The target was a polymerase beta nucleotidyltransferase domain-containing protein from Candidatus Brocadiales.

Target sequence: MGIDKEKIIEYFQDKKGVVAVYLYGSVVTGKFVMNSDVDIALLTTPYNNLIESQRARIRYQTEISGLIRRDVDLVFLQEAGELLSFQILSRGQVIVETDKRIHRSFRAFRLIKCLDFKFLEDQMKRGMVTAMKEDVIG

Starting minibinder: GEEERNEFVEVTLKQMDKILILFKQLVNDLEDDDEEMKAAAKGVMDLLSRAFDFVEFLLKRYNFSKEIVETYESMKKEFEEYVKKFQ

None of these binders was made or assayed; all structures and binding effects are predictions.

The first mutant, I19F/M75L, left computed binding about the same. In the binder's first helix, I19 had rested against target F117 and L120, and the larger phenylalanine also reached L115 and D116. However, binder L22 lost target F117, and binder Q15 lost its hydrogen bond to the D116 backbone, possibly offsetting the added packing. Position 75, in the third helix, made no lasting target contact either way. The starting design remained the current lead.

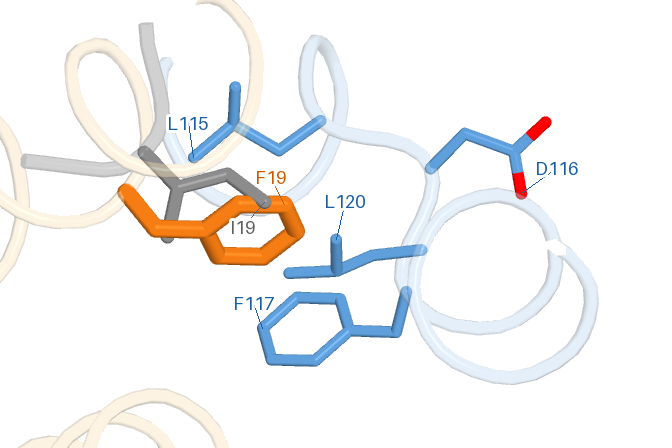
I19F is shown with the old side chain in gray, the new one in orange, and target L115, D116, F117 and L120 in blue. Throughout, dashed lines are the polar contacts of just the one model drawn; only those that persist from model to model count as bonds in the text.

With R5Y/L22I, computed binding went down. Tyrosine at position 5 hydrogen-bonded to target E134, which arginine had only grazed. Farther along the first helix, isoleucine at 22 kept target L111 and L115 but traded I112 and F117 for F86, while binder I19 slipped off F117 and L120. Isoleucine branches closer to the backbone than leucine, a shape that may have suited this hydrophobic patch poorly.

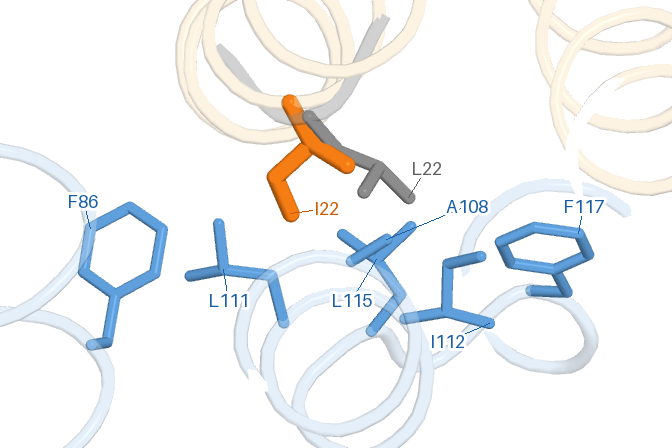
L22I is shown among target F86, L111, I112, L115 and F117.

L22I/R61T also produced a predicted loss. The packing around binder positions 19 and 22 shifted as before, and threonine at 61, in the second helix, gave up arginine's salt bridge to target D135 and hydrogen bond to the A131 backbone. The repeated rearrangement made L22I the likely common cause, although it was never tried alone.

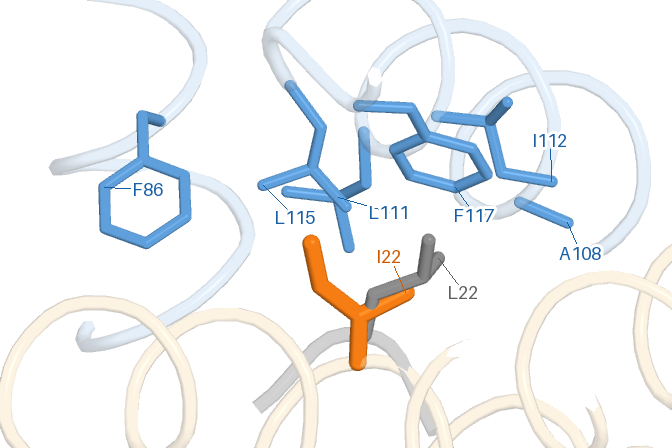
L22I appears beside target F86, L111, I112, L115 and F117.

V11I/R61K made little difference to computed binding. Isoleucine at 11, in the first helix, lay against target F119 just as valine had. Lysine at 61 preserved the positive charge and the salt bridge to target D135, and touched A131 in place of the hydrogen bond. Both substitutions conserved the local chemistry, and neither was kept.

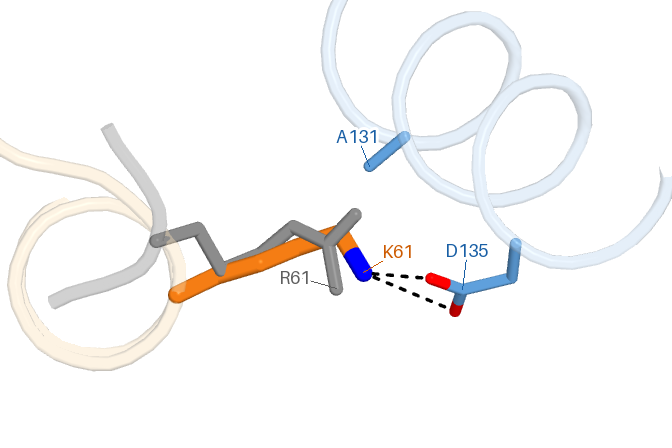
R61K is shown with target A131 and D135.

D29A/F54Y brought a large predicted loss. Binder D29, in the first helix, had formed salt bridges with target R104 and R107, which alanine cannot do. Binder F54, in the second, had covered target M124, G127 and M128, a nonpolar surface where a tyrosine hydroxyl might be costly to bury. The mutant could not be placed reliably on the target, so neither explanation could be checked against new contacts.

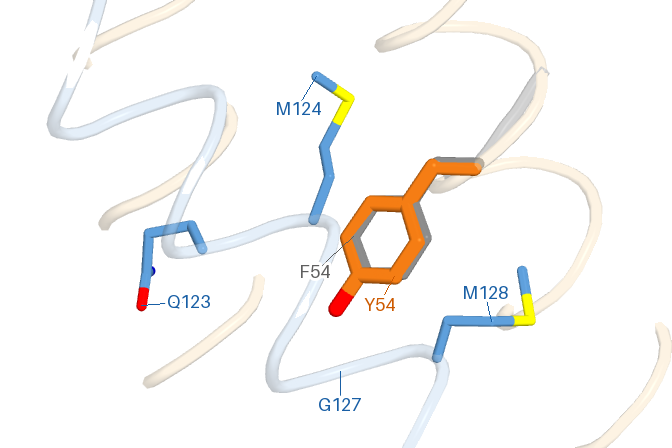
F54Y is overlaid on the earlier design's pose, beside target Q123, M124, G127 and M128.

Computed binding fell sharply for A51V/F54W. Both substitutions enlarged side chains on the same face of the second helix, where A51 had met target L120 and F54 had lain over G127 and its neighboring methionines. Crowding was a plausible cause, but again no dependable bound arrangement emerged.

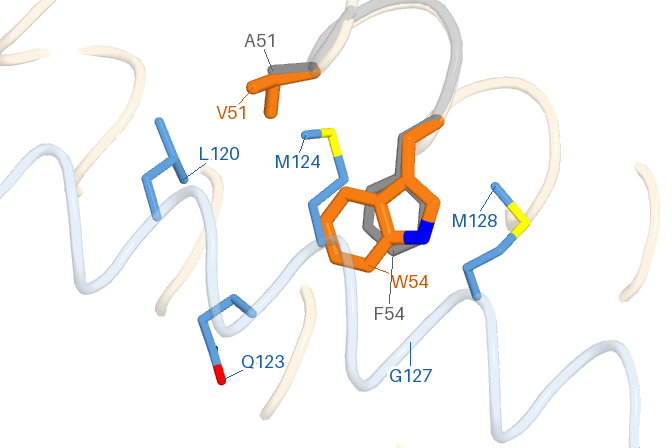
F54W and A51V are shown with target L120, M124, G127 and M128.

Q15S/R61G left computed binding essentially level. Serine at 15, in the first helix, still touched target F119 but lacked the hydrogen bond to the D116 backbone. Glycine at 61 lost target A131 and D135, and binder Y62 lost its hydrogen bond to target E134. That these could disappear together suggested that they contributed little.

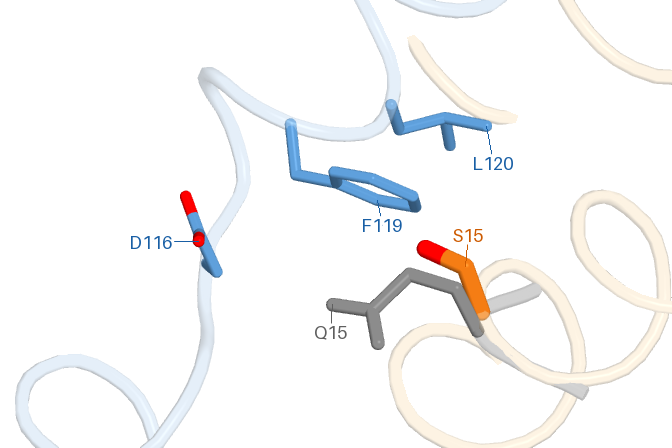
Q15S appears with target D116, F119 and L120.

For F8Y/D29T, the predicted loss was large. Binder F8, early in the first helix, had sat against target Q123 and G127. Glycine lets a ring approach closely, perhaps leaving little room for an added hydroxyl. Threonine at 29 meanwhile removed the charge facing target R104 and R107. With no trustworthy model of the complex, either substitution could have been responsible.

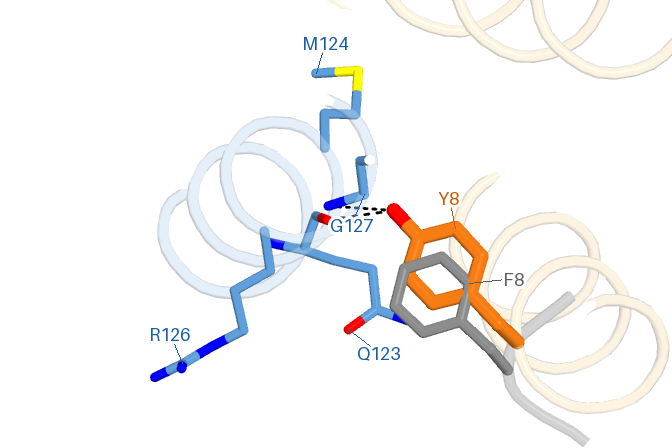
F8Y is shown near target Q123, M124, R126 and G127.

Q15H/E36D was roughly neutral for computed binding. Like serine, histidine at 15 retained target F119 and dropped the backbone hydrogen bond to D116, further evidence that the bond was dispensable. Binder E36, in the second helix, had only brushed target F109, so the shorter aspartate had little to lose. The starting design was still the current lead.

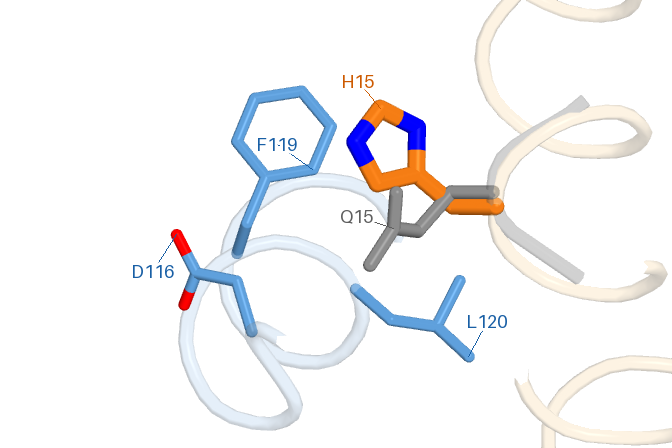
Q15H is drawn beside target D116, F119 and L120.

With L22A/L47F, computed binding went up, and this mutant became the current lead. In the second helix, phenylalanine at 47 kept leucine's contacts with target F117, L120 and E121 and extended to M124. Alanine at 22 surrendered most of its predecessor's packing, only skimming target L111 and L115, and binder M16 and I19 lost L120. The ring's wider hydrophobic coverage may have outweighed these losses, or the small alanine may have let the helices settle differently. The pairing left their contributions unresolved.

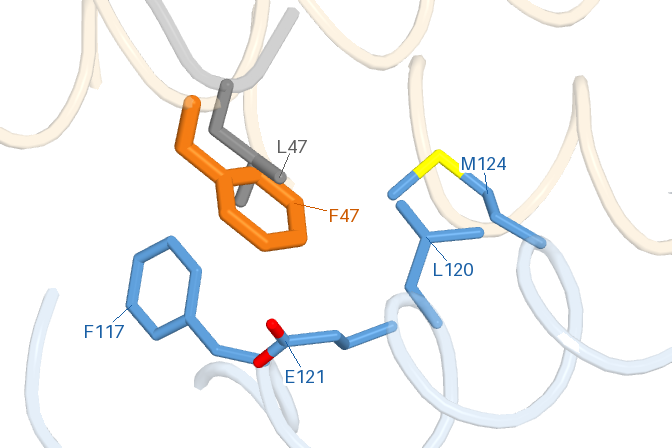
L47F is shown against target F117, L120, E121 and M124.

I19F/M37I gave a predicted gain, and both substitutions joined the current lead. Binder I19 had touched target L115 and F117; phenylalanine added D116 and L120. Binder M16 also regained L120, and A22 settled against L115. In the second helix, isoleucine at 37 met target A108 as methionine had. I19F had brought no benefit in the first mutant, so its value may have depended on having A22 and F47 nearby, though M37I could also have contributed.

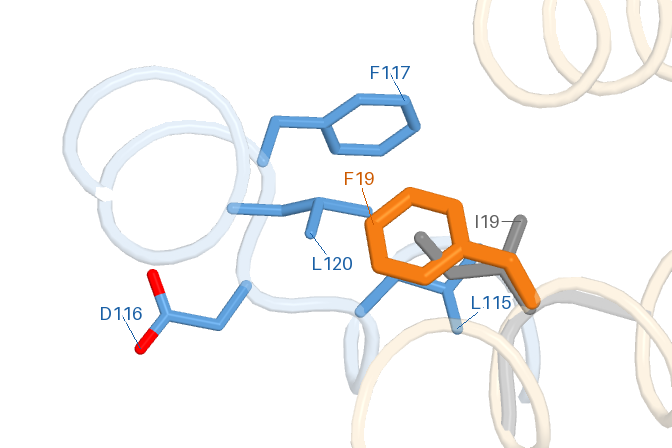
I19F appears among target L115, D116, F117 and L120.

Q25D/I37E sent computed binding far down. Aspartate at 25, in the first helix, turned packing against target R107 into a salt bridge. Glutamate at 37 left target A108 to pair with R104, while binder D29 lost its own bridge to that arginine. New salt bridges need not pay for themselves: stripping water from clustered acids and giving up a nonpolar contact may have cost more than the pairs returned.

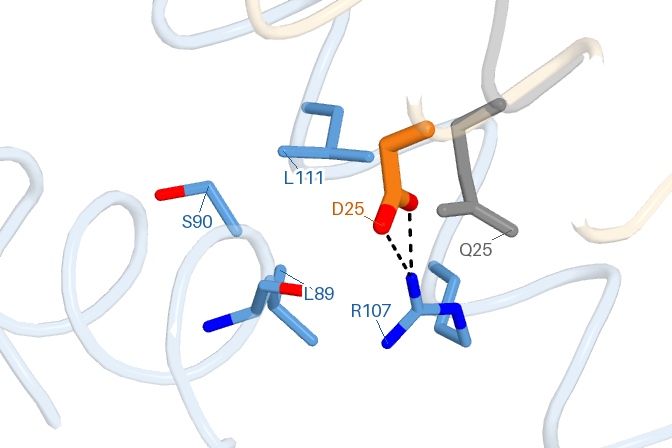
Q25D is shown with target L89, S90, R107 and L111.

Computed binding held about steady with Q15E/R61K. Glutamate at 15 stayed on target F119 and also reached L120, while lysine at 61 kept the bridge to target D135 and touched A131. Both positions again looked tolerant, and the current lead was unchanged.

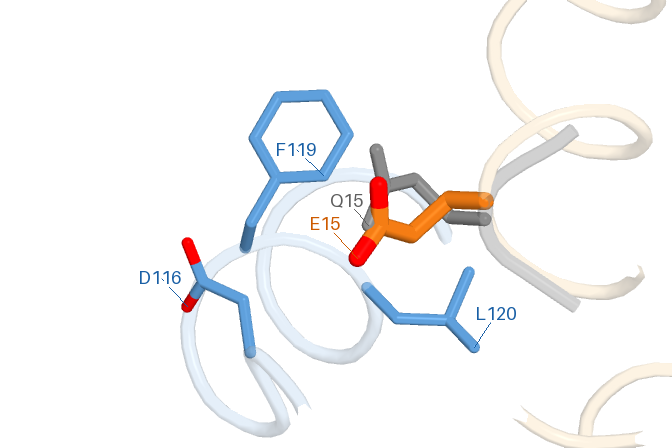
Q15E is drawn with target D116, F119 and L120.

T12S/D29Q yielded no clear predicted change. Serine at 12, in the first helix, retained a hydroxyl and the hydrogen bond to target Q123. Glutamine at 29 replaced the salt bridges with hydrogen bonds to target R107 and the R104 backbone, and binder Q25 gained hydrogen bonds to R107 and the S90 backbone. A neutral polar network could apparently stand in for the charge.

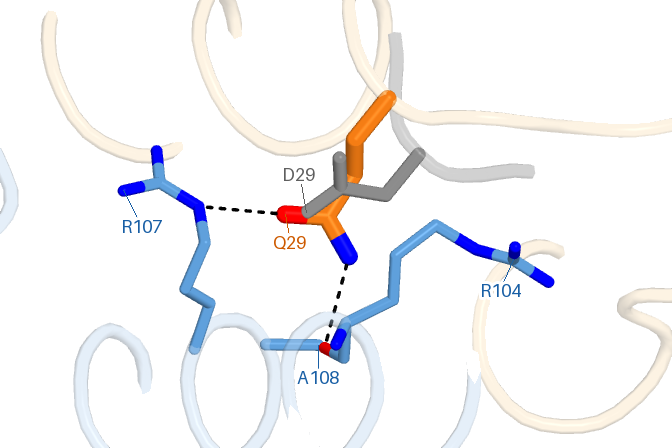
D29Q is shown beside target R104, R107 and A108.

After A40L/F57A, computed binding was about where it had been. Alanine at 40 had scarcely reached target I112, whereas leucine packed against A108, F109 and I112. Farther along the second helix, alanine at 57 lost the ring's contacts with target M128 and A131. A gain and a loss may have cancelled, or both may have been minor. Neither substitution was carried forward.

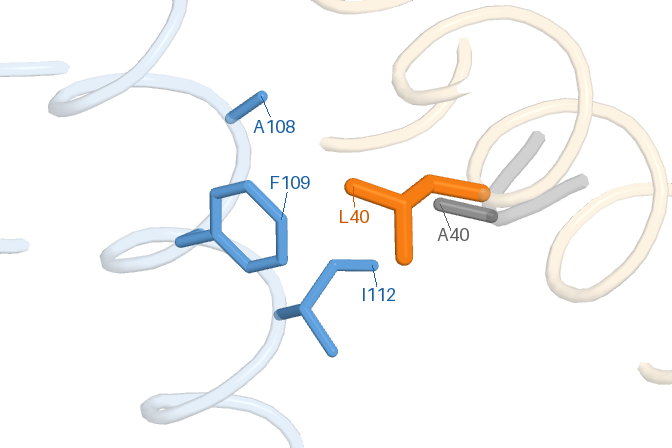
A40L appears with target A108, F109 and I112.

L26F/V44F caused a large predicted loss. Phenylalanine at 26, in the first helix, met target A108 and I112 as leucine had. The ring at 44, in the second, pressed on target I112, L115 and F117, which valine had only grazed. Binder A22 and I37 lost their packing on L115 and A108, respectively, suggesting that the rings overfilled the space and held their neighbors away.

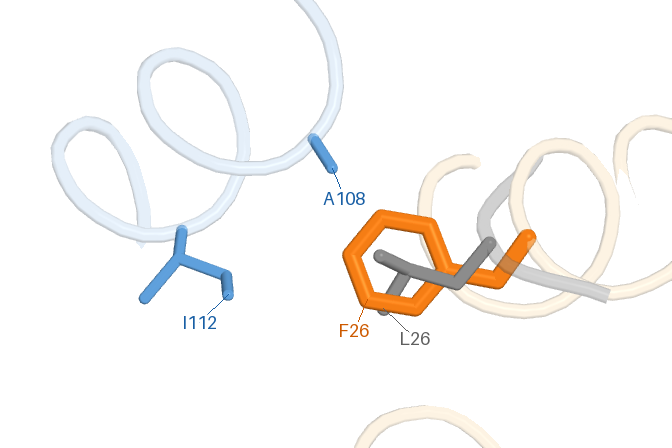
L26F is shown against target A108 and I112.

Computed binding dropped steeply with M16F/L58N. Phenylalanine at 16, in the first helix, kept target L120 and reached M124, but binder F47 lost M124 and V11 lost target F119. The new ring may have competed with F47 for space. Binder L58 had hardly touched the target, so any harm from asparagine might instead have come from destabilizing the second helix or the binder's core.

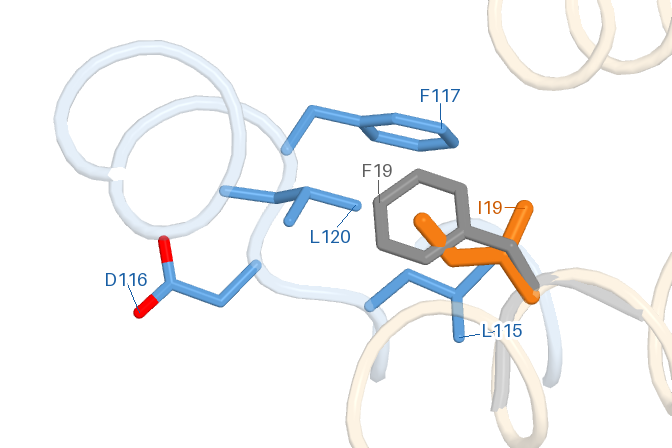
M16F is drawn beside target L120 and M124.

V11I/F19I lowered computed binding. Position 11 still met target F119, while the return to isoleucine at 19 kept target L115 and F117 but gave up D116 and L120. Because V11I had been tolerated earlier, losing the ring was the likelier cause, supporting a role for F19 in this background.

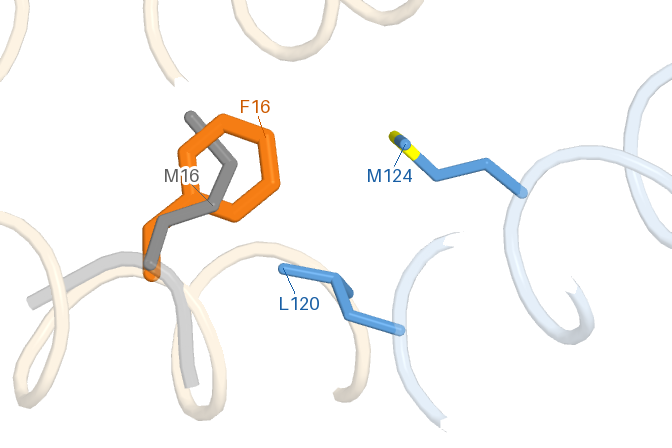
F19I is shown among target L115, D116, F117 and L120.

K18R/F54D resulted in a large predicted loss. Arginine at 18, in the first helix, lay on target F86 as lysine had. Aspartate at 54 lost target G127 and put a charge against M124 and M128, which probably offered poor compensation for its lost water. Nearby, binder F47, R50 and F57 lost their hold on target M124, E121 and A131, respectively, pointing toward F54D as the disruptive substitution.

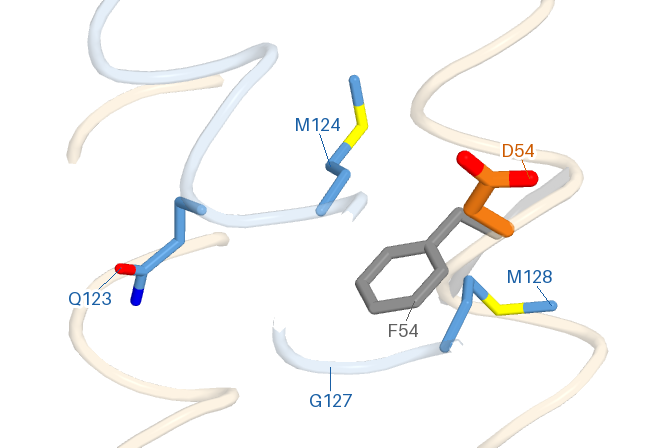
F54D appears with target Q123, M124, G127 and M128.

The best design overall carried I19F/L22A/M37I/L47F. Its computed binding was far better than the starting design's, and its interface was modelled with confidence.

Final sequence: GEEERNEFVEVTLKQMDKFLIAFKQLVNDLEDDDEEIKAAAKGVMDFLSRAFDFVEFLLKRYNFSKEIVETYESMKKEFEEYVKKFQ

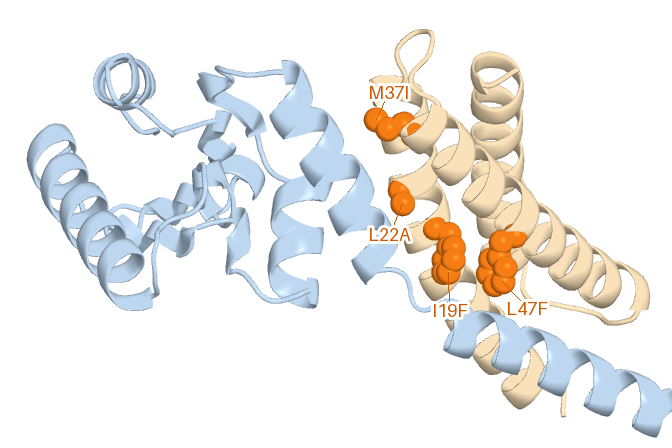
The final complex is shown with the target in pale blue, the binder in pale orange, and side chains that differ from the start as orange spheres.

The predictions favored a binder whose first two helices laid closely fitted hydrophobic side chains along the target. At the center, binder F19 and F47 covered the patch around target L115, F117, L120 and M124, accompanied by M16 and a small alanine at 22. Binder F8 and F54 met the surface around target G127. Every mutant that replaced either ring suffered a large predicted loss, although each carried a second substitution. Medium-sized aliphatic residues at binder 26 and 37 suited the area around target A108.

Around this core, the predictions favored an acid or a hydrogen-bonding amide at binder 29, facing target R104 and R107, and accepted either threonine or serine at 12, facing target Q123. Binder positions 15 and 61 tolerated varied side chains. The changes to avoid, judging from paired substitutions, were isoleucine at 22, a larger or more polar residue at 54, acids at both 25 and 37, rings at both 26 and 44, and a ring at 16 combined with a polar residue at 58. Added contacts often brought no predicted gain, so each new side chain had to be judged together with what its neighbors lost.